# Shaping a minibinder for an acyl carrier protein

The target is an acyl carrier protein from Paenibacillaceae, one of a family of small proteins that hold acyl chains during biosynthesis. Its binding site centers on the helical stretch from Ser37 to Glu49, where exposed hydrophobic residues lie between acidic ones, with Asp14 and Met17 to one side.

Target sequence: MIIFEKFKEIFETDIVMVEVGTISNDTVLMDLENWDSMANISLNACLDENYGFTMSANELMSLRVYGDIVEIISKRCSV

The binder has 76 residues and meets this site with its second and third helices.

Starting binder: TYRRLVEAAARLKPFIELMERRGHGSSRSIQRFEFLYRILQRIAERNRNEEEDEAIEELIDMLEAKIEEELEEIRA

The predicted pose of the binder on its target:
Amino acid sequence: MIIFEKFKEIFETDIVMVEVGTISNDTVLMDLENWDSMANISLNACLDENYGFTMSANELMSLRVYGDIVEIISKRCSV
Amino acid sequence: TYRRLVEAAARLKPFIELMERRGHGSSRSIQRFEFLYRILQRIAERNRNEEEDEAIEELIDMLEAKIEEELEEIRA
Repeated sequence: MIIFEKFKEIFETDIVMVEVGTISNDTVLMDLENWDSMANISLNACLDENYGFTMSANELMSLRVYGDIVEIISKRCSV
Repeated sequence: TYRRLVEAAARLKPFIELMERRGHGSSRSIQRFEFLYRILQRIAERNRNEEEDEAIEELIDMLEAKIEEELEEIRA
């Protein structure tokens, strides 16, 4: 299981393709040019590889800001 | 689940090559599919033991739908 700092770099670089350091927990996902169906697929692949879970279509639709993703990871991966 | 994952990754590789050969999509678009290819290979190695995984099945369904969408664009 990787740390949130590393996950964020992957999200920035490979999922939504922005400069590292661009995204904060308050960043609105819908404002990102590359937040699309391909990003959703890539997010789930990354979540499964690193944390062992994926989001349903309903959960993906519920995401508003990057911090929502962090919160879900914290809930699913905490004991 | 493992079999489907291996088959999806095996389909993804020639699809990426087709995109490159036809000039379909940007280099950024091709990089996005290459990223998925690498992850799927790592997930497949982890799941070699034939476990059923509904989350992986859904991921494969989404990927196959996306590939089919892109193939329709290539034909158009």

Every structure and change in binding described here is a computational prediction, and none has been observed experimentally.

## Helix 2 and the following loop

What happens when the binder takes Ala10→Glu, Ile39→Val and Asp53→Arg together? Predicted binding is stronger, and this mutant becomes the best design so far. Position 53, on helix 3, had placed a negative charge beside target Asp48; arginine turns that repulsion into a salt bridge, a plausible source of the gain. Val39, on helix 2, still touches target Ala45 and Glu49 but gives up Cys46, which binder Phe35 picks up. Position 10, on helix 1, stays off the interface.

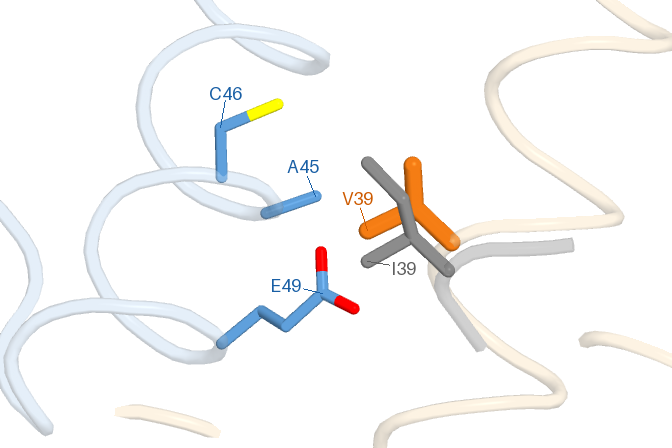
Ile39→Val beside target Ala45, Cys46 and Glu49, with the old side chain gray, the new one orange and target residues blue. Here and below, any dashes link polar atoms that lie close in one sampled model; the description keeps to bonds found in a majority of the models.

How does Phe35→Met, on helix 2, compare with that design? It is a much poorer predicted binder. Methionine keeps the contact with target Asp14 but loses Cys46, and the bridge from binder Arg53 disappears too. A flexible chain probably cannot fill this spot as a flat ring does.

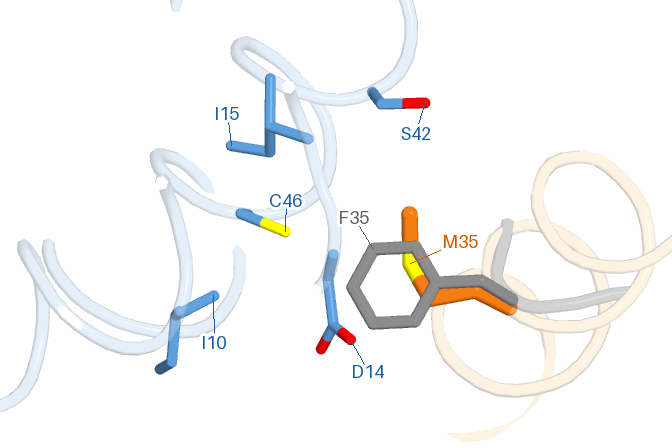
Phe35→Met near target Asp14, Ser42 and Cys46.

What about Glu51→Pro, in the loop after helix 2? Predicted binding is essentially unchanged, and the mutation is not kept. Neither side chain makes steady contact with the target, and the loop appears to accommodate proline's rigidity.

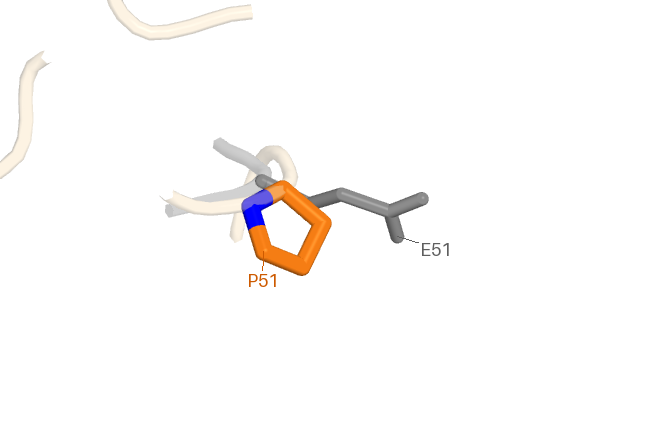
Glu51→Pro, with no target residue close enough to draw.

## Around the target's Met38 and Ile41

Suppose we combine Phe15→Leu, Phe33→Trp and Lys66→Gln? The combination is expected to enhance affinity, and all three are carried forward. On helix 2, Trp33 offers target Met38 a broader ring. On helix 3, Gln66 retains lysine's hydrogen bond to target Ser37 and contact with Ile41, but leaves Met38. Position 15, on helix 1, has no steady contact. Meanwhile, binder Arg46 and Arg48 replace Arg53 as salt-bridge partners of target Asp48. We cannot credit any one mutation.

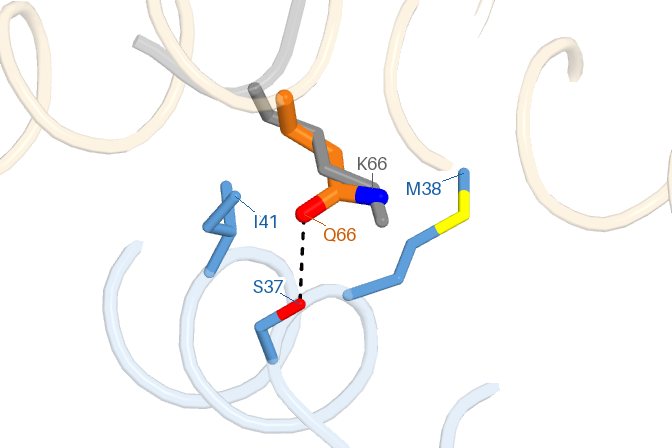
Lys66→Gln near target Ser37, Met38 and Ile41.

What do Arg28→Met and Leu40→Glu on helix 2 do alongside Glu52→Gln on helix 3? Predicted binding is far weaker than for the best design so far, and no reliable complex emerges. Arg28 had rested on target Met17, while Leu40 and Glu52 only grazed the target. Replacing leucine with a charge might disturb the binder's own packing, but the contacts do not settle it.

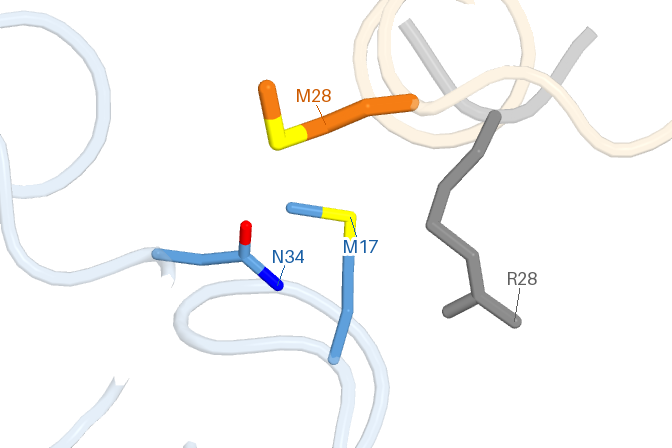
Arg28→Met near target Met17 and Asn34.

Now what of Leu36→Met and Arg42→Gln on helix 2, with Leu59→Met on helix 3? This mutant is a much poorer predicted binder. Met36 reaches beyond target Ile41 to Met38 and Ser42, while Met59 trades Ile41 for Asn44. Gln42 still touches target Glu49 but, being neutral, forms no salt bridge. Wider contact at position 36 apparently cannot offset the other changes.

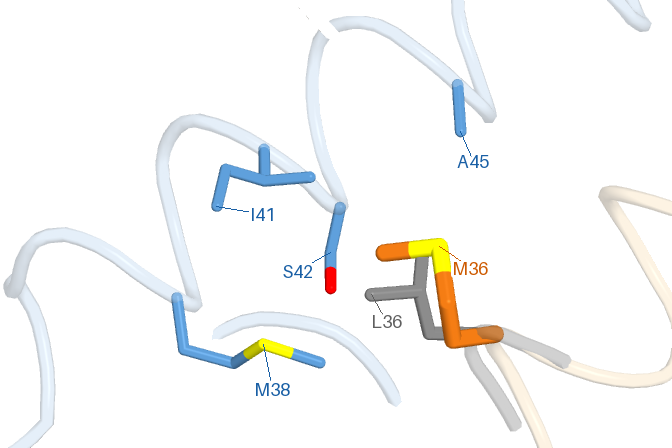
Leu36→Met among target Met38, Ile41, Ser42 and Ala45.

Where does Leu36→Lys lead us, joined by Glu58→Asp and Met62→Glu on helix 3? Affinity is expected to fall sharply, and the binder has no dependable placement. Leu36 and Met62 both lay against target Ile41, so charges at these positions would probably be costly to bury. The shorter Asp58 may also miss glutamate's hydrogen bond to the backbone of target Ala57.

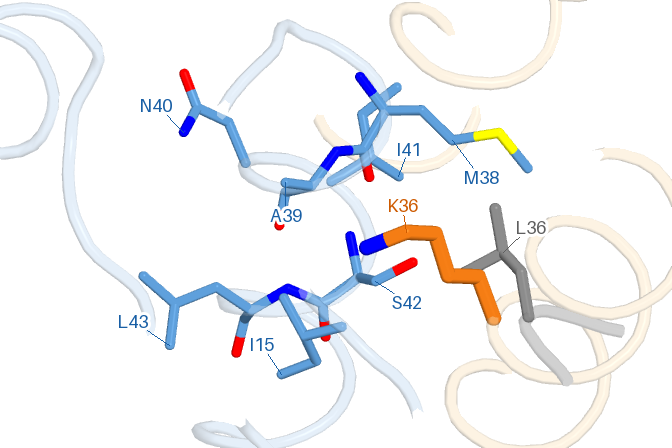
Leu36→Lys, overlaid on the earlier design's pose, near target Met38, Ile41 and Ser42.

And Leu36→Glu, with Leu40→Val and Arg42→Lys, all on helix 2? Predicted binding is again far weaker, with no trustworthy pose. Lysine could in principle preserve the bridge to target Glu49, and Leu40 hardly touched the target. Suspicion falls on the charge facing target Ile41, although neither charged substitution at position 36 is tested alone.

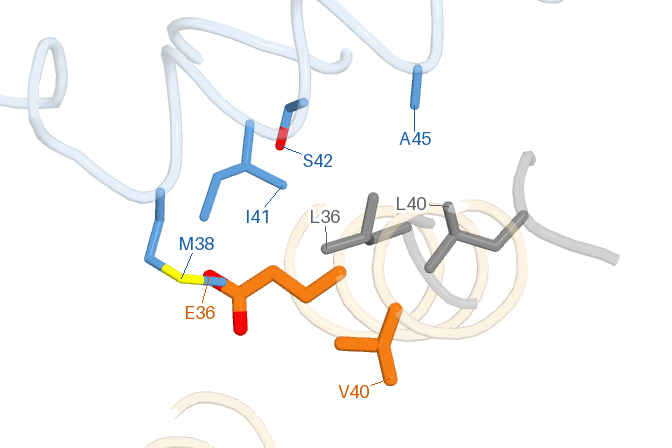
Leu36→Glu and Leu40→Val near target Met38, Ile41, Ser42 and Ala45.

## From the target's Asp48 across to Met17

What follows from Val39→Thr, Ile43→Val and Arg46→Val, along the end of helix 2? They are expected to reduce affinity. The more polar Thr39 loses target Glu49, while Val43 keeps its contacts with Asp48 and Glu49. Val46 surrenders both the salt bridge and the backbone hydrogen bond to target Asp48, which may explain much of the decline.

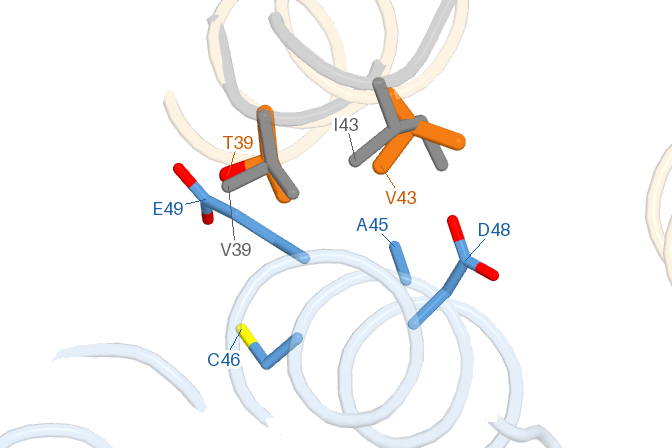
Val39→Thr and Ile43→Val beside target Ala45, Cys46, Asp48 and Glu49.

How about Arg28→Leu, Trp33→Leu and Leu59→Val? The result is a far poorer predicted binder. The new leucines still touch target Met17 and Met38, respectively. Val59 exchanges target Ile41 for Asn44, and neighboring binder Glu58 loses its hold on target Ser56 and Ala57. Smaller side chains may leave a looser fit even where contacts survive.

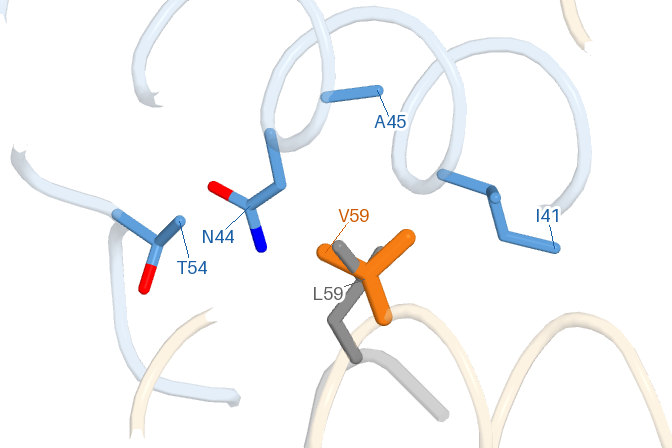
Leu59→Val near target Ile41, Asn44 and Ala45.

What if we make Phe35→Trp and Leu40→Met, plus Arg48→Leu in the loop? Predicted binding weakens greatly, and no convincing complex forms. Tryptophan may be too large for phenylalanine's place between target Asp14 and Cys46, and leucine cannot replace arginine's bridge to target Asp48. Without a pose, both explanations remain tentative.

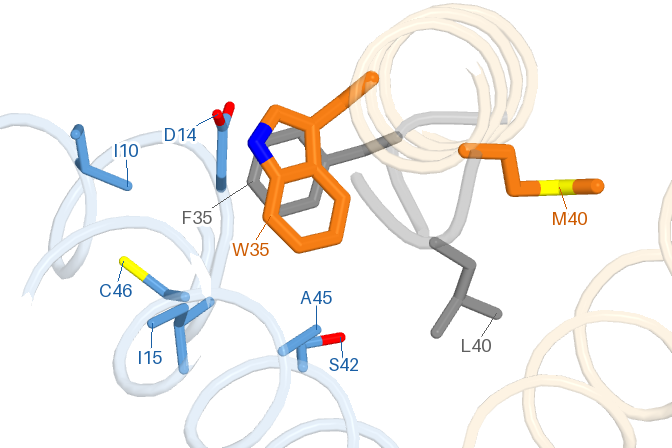
Phe35→Trp and Leu40→Met near target Asp14, Ser42, Ala45 and Cys46.

## Helix 3 and its neighbors

What comes of Arg46→Trp, Leu59→Val and Met62→Ala? A large loss of affinity is expected, and the binder's position is uncertain. Tryptophan removes a charge partner for target Asp48. The other mutations trim side chains that covered target Ile41, plausibly leaving a gap beneath helix 3.

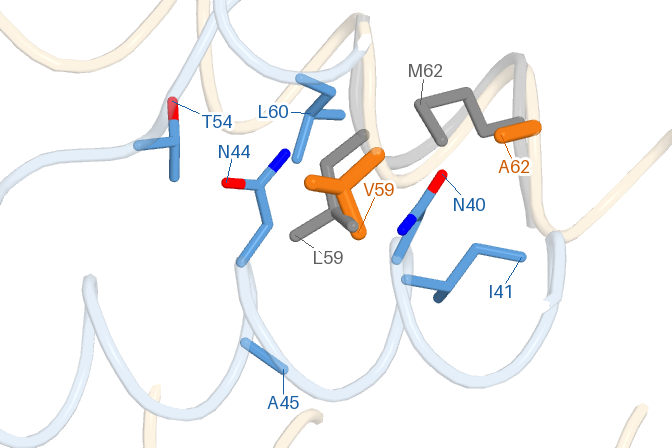
Leu59→Val and Met62→Ala, overlaid on the earlier design's pose, near target Ile41, Ala45 and Leu60.

What does Met62→Asp do by itself? Predicted binding is far weaker. Methionine lay against target Asn40, Ile41 and Leu60, whereas aspartate makes no steady contact. The binder shifts, and even its distant Arg46 lets go of target Asp48. This isolated mutation suggests that a long, nonpolar side chain here helps seat the whole binder.

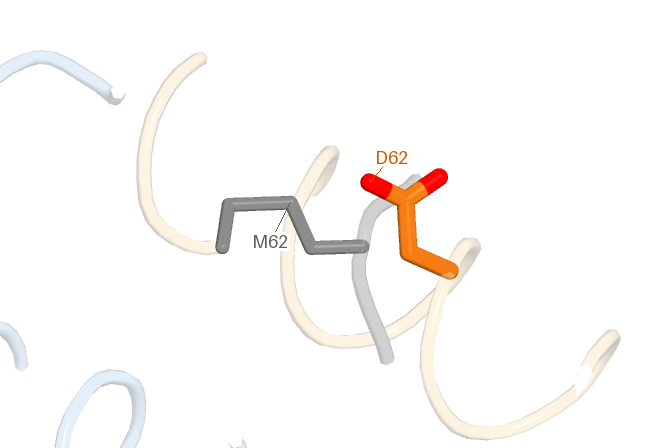
Met62→Asp, with the old binder overlaid on the new pose and no target residue close enough to draw.

How does Met62→Lys fare with Trp33→Met and Arg46→His? This too is a much poorer predicted binder. Lysine reaches target Ile41 but loses Asn40 and Leu60, so length alone is probably insufficient. Met33 still touches target Met38, while the shorter, mostly neutral His46 no longer engages Asp48.

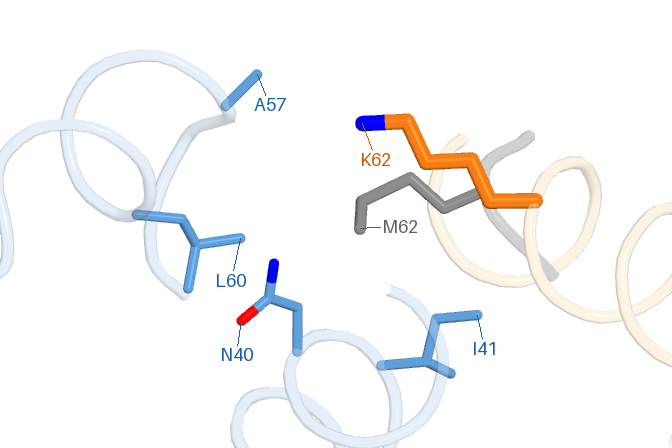
Met62→Lys near target Asn40, Ile41 and Leu60.

## Both ends of the interface

What should we expect from Arg28→Phe, Arg32→Tyr and Ile43→Glu on helix 2? Predicted binding drops steeply, leaving no credible pose. Arg32 had bridged to target Asp36 and hydrogen-bonded to the backbone of Ile15 and Asn34, a network tyrosine is unlikely to reproduce. Glu43 would also bring negative charge toward target Asp48 and Glu49.

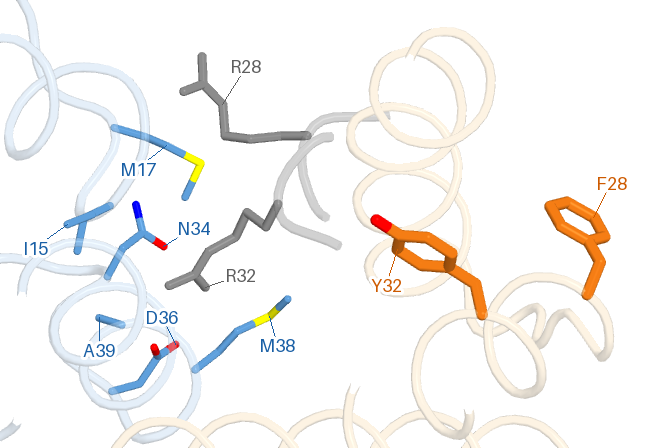
Arg32→Tyr and Arg28→Phe, overlaid on the earlier design's pose, near target Met17, Asn34 and Asp36.

And if the mutations are Phe35→Tyr, Ile43→Val and Glu58→His? The mutant is a poorer predicted binder. Tyr35 exchanges target Cys46 for Ile10, and Val43 adds Ala45 to its contacts. His58 loses target Ser56 and the hydrogen bond to Ala57, while binder Met62 leaves target Leu60. The cost could come from either the altered ring or the loosened helix 3.

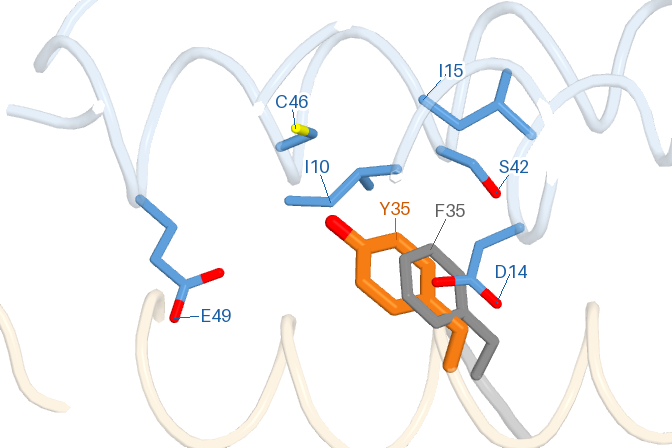
Phe35→Tyr near target Ile10, Asp14 and Cys46.

What does Arg28→Glu do alone? Predicted binding is stronger, making this the best design so far. Glutamate touches target Met17 just as arginine did. Binder Gln31 now joins it there, and Arg32 packs against target Asn34, although Gln66 loses its hydrogen bond to Ser37. Glu28 makes no salt bridge to the target, so the benefit may be indirect, perhaps through steadying nearby Arg32.

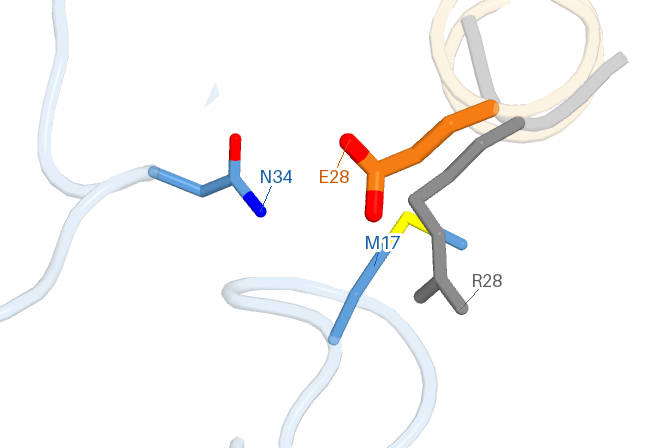
Arg28→Glu near target Met17 and Asn34.

What happens with Glu28→Arg, Met62→Ser and Leu63→Val? Together they are expected to reduce affinity greatly. With arginine restored, the new contacts of binder Gln31 and Arg32 disappear. On helix 3, Ser62 keeps target Ile41 but loses Leu60, and Val63 only brushes Ile41. Thinner hydrophobic cover probably compounds the cost of the reversal.

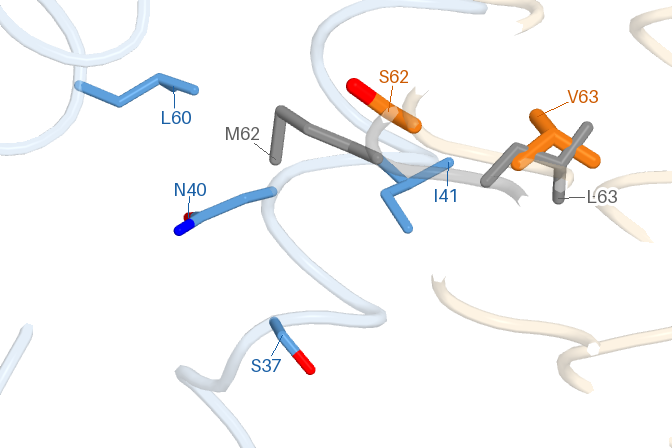
Met62→Ser and Leu63→Val near target Asn40, Ile41 and Leu60.

How do Val39→Thr, Ile43→Glu and Glu58→Asp compare with the best design so far? Predicted binding is far weaker. Thr39 retains only target Ala45, losing Cys46 and Glu49. Glu43 gains a hydrogen bond to the backbone of target Glu49 but sits close to the like charge of Asp48. Asp58 loses target Ser56 and Ala57, presumably for lack of reach.

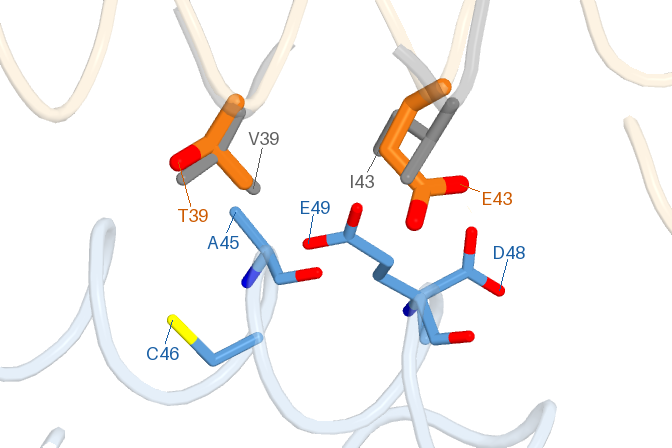
Ile43→Glu and Val39→Thr beside target Ala45, Cys46, Asp48 and Glu49.

## What this target wants

The best design overall carries Ala10→Glu, Phe15→Leu, Arg28→Glu, Phe33→Trp, Ile39→Val, Asp53→Arg and Lys66→Gln. It is a far better predicted binder than the starting design, with a confidently modelled interface.

Final binder: TYRRLVEAAERLKPLIELMERRGHGSSESIQRWEFLYRVLQRIAERNRNEEEREAIEELIDMLEAQIEEELEEIRA

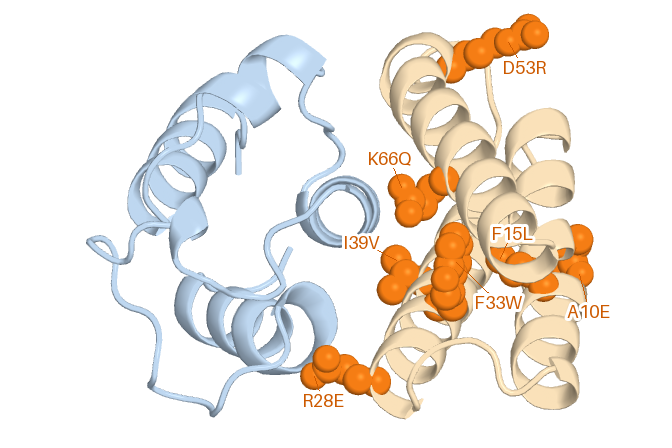
The final complex, with the target pale blue, the binder pale orange and side chains that differ from the start as orange spheres.

The predictions favor a hydrophobic center. Binder Leu36, Met62 and Leu63 cover target Ile41, Trp33 meets Met38, and Val39, Ile43 and Leu59 surround Ala45. Single mutations give the firmest support to phenylalanine at position 35, methionine at 62 and glutamate over arginine at 28. The other preferences rest on combined mutations.

Around that center, the predictions favor binder Arg32 and Arg42 opposite target Asp36 and Glu49, and Glu58 reaching the backbone of target Ala57. Arginines near target Asp48 also appear helpful, though their bridges vary between models and are absent from the final one. They disfavor charges facing target Ile41, shortened side chains at binder positions 58, 59, 62 and 63, and acidic residues beside target Asp48.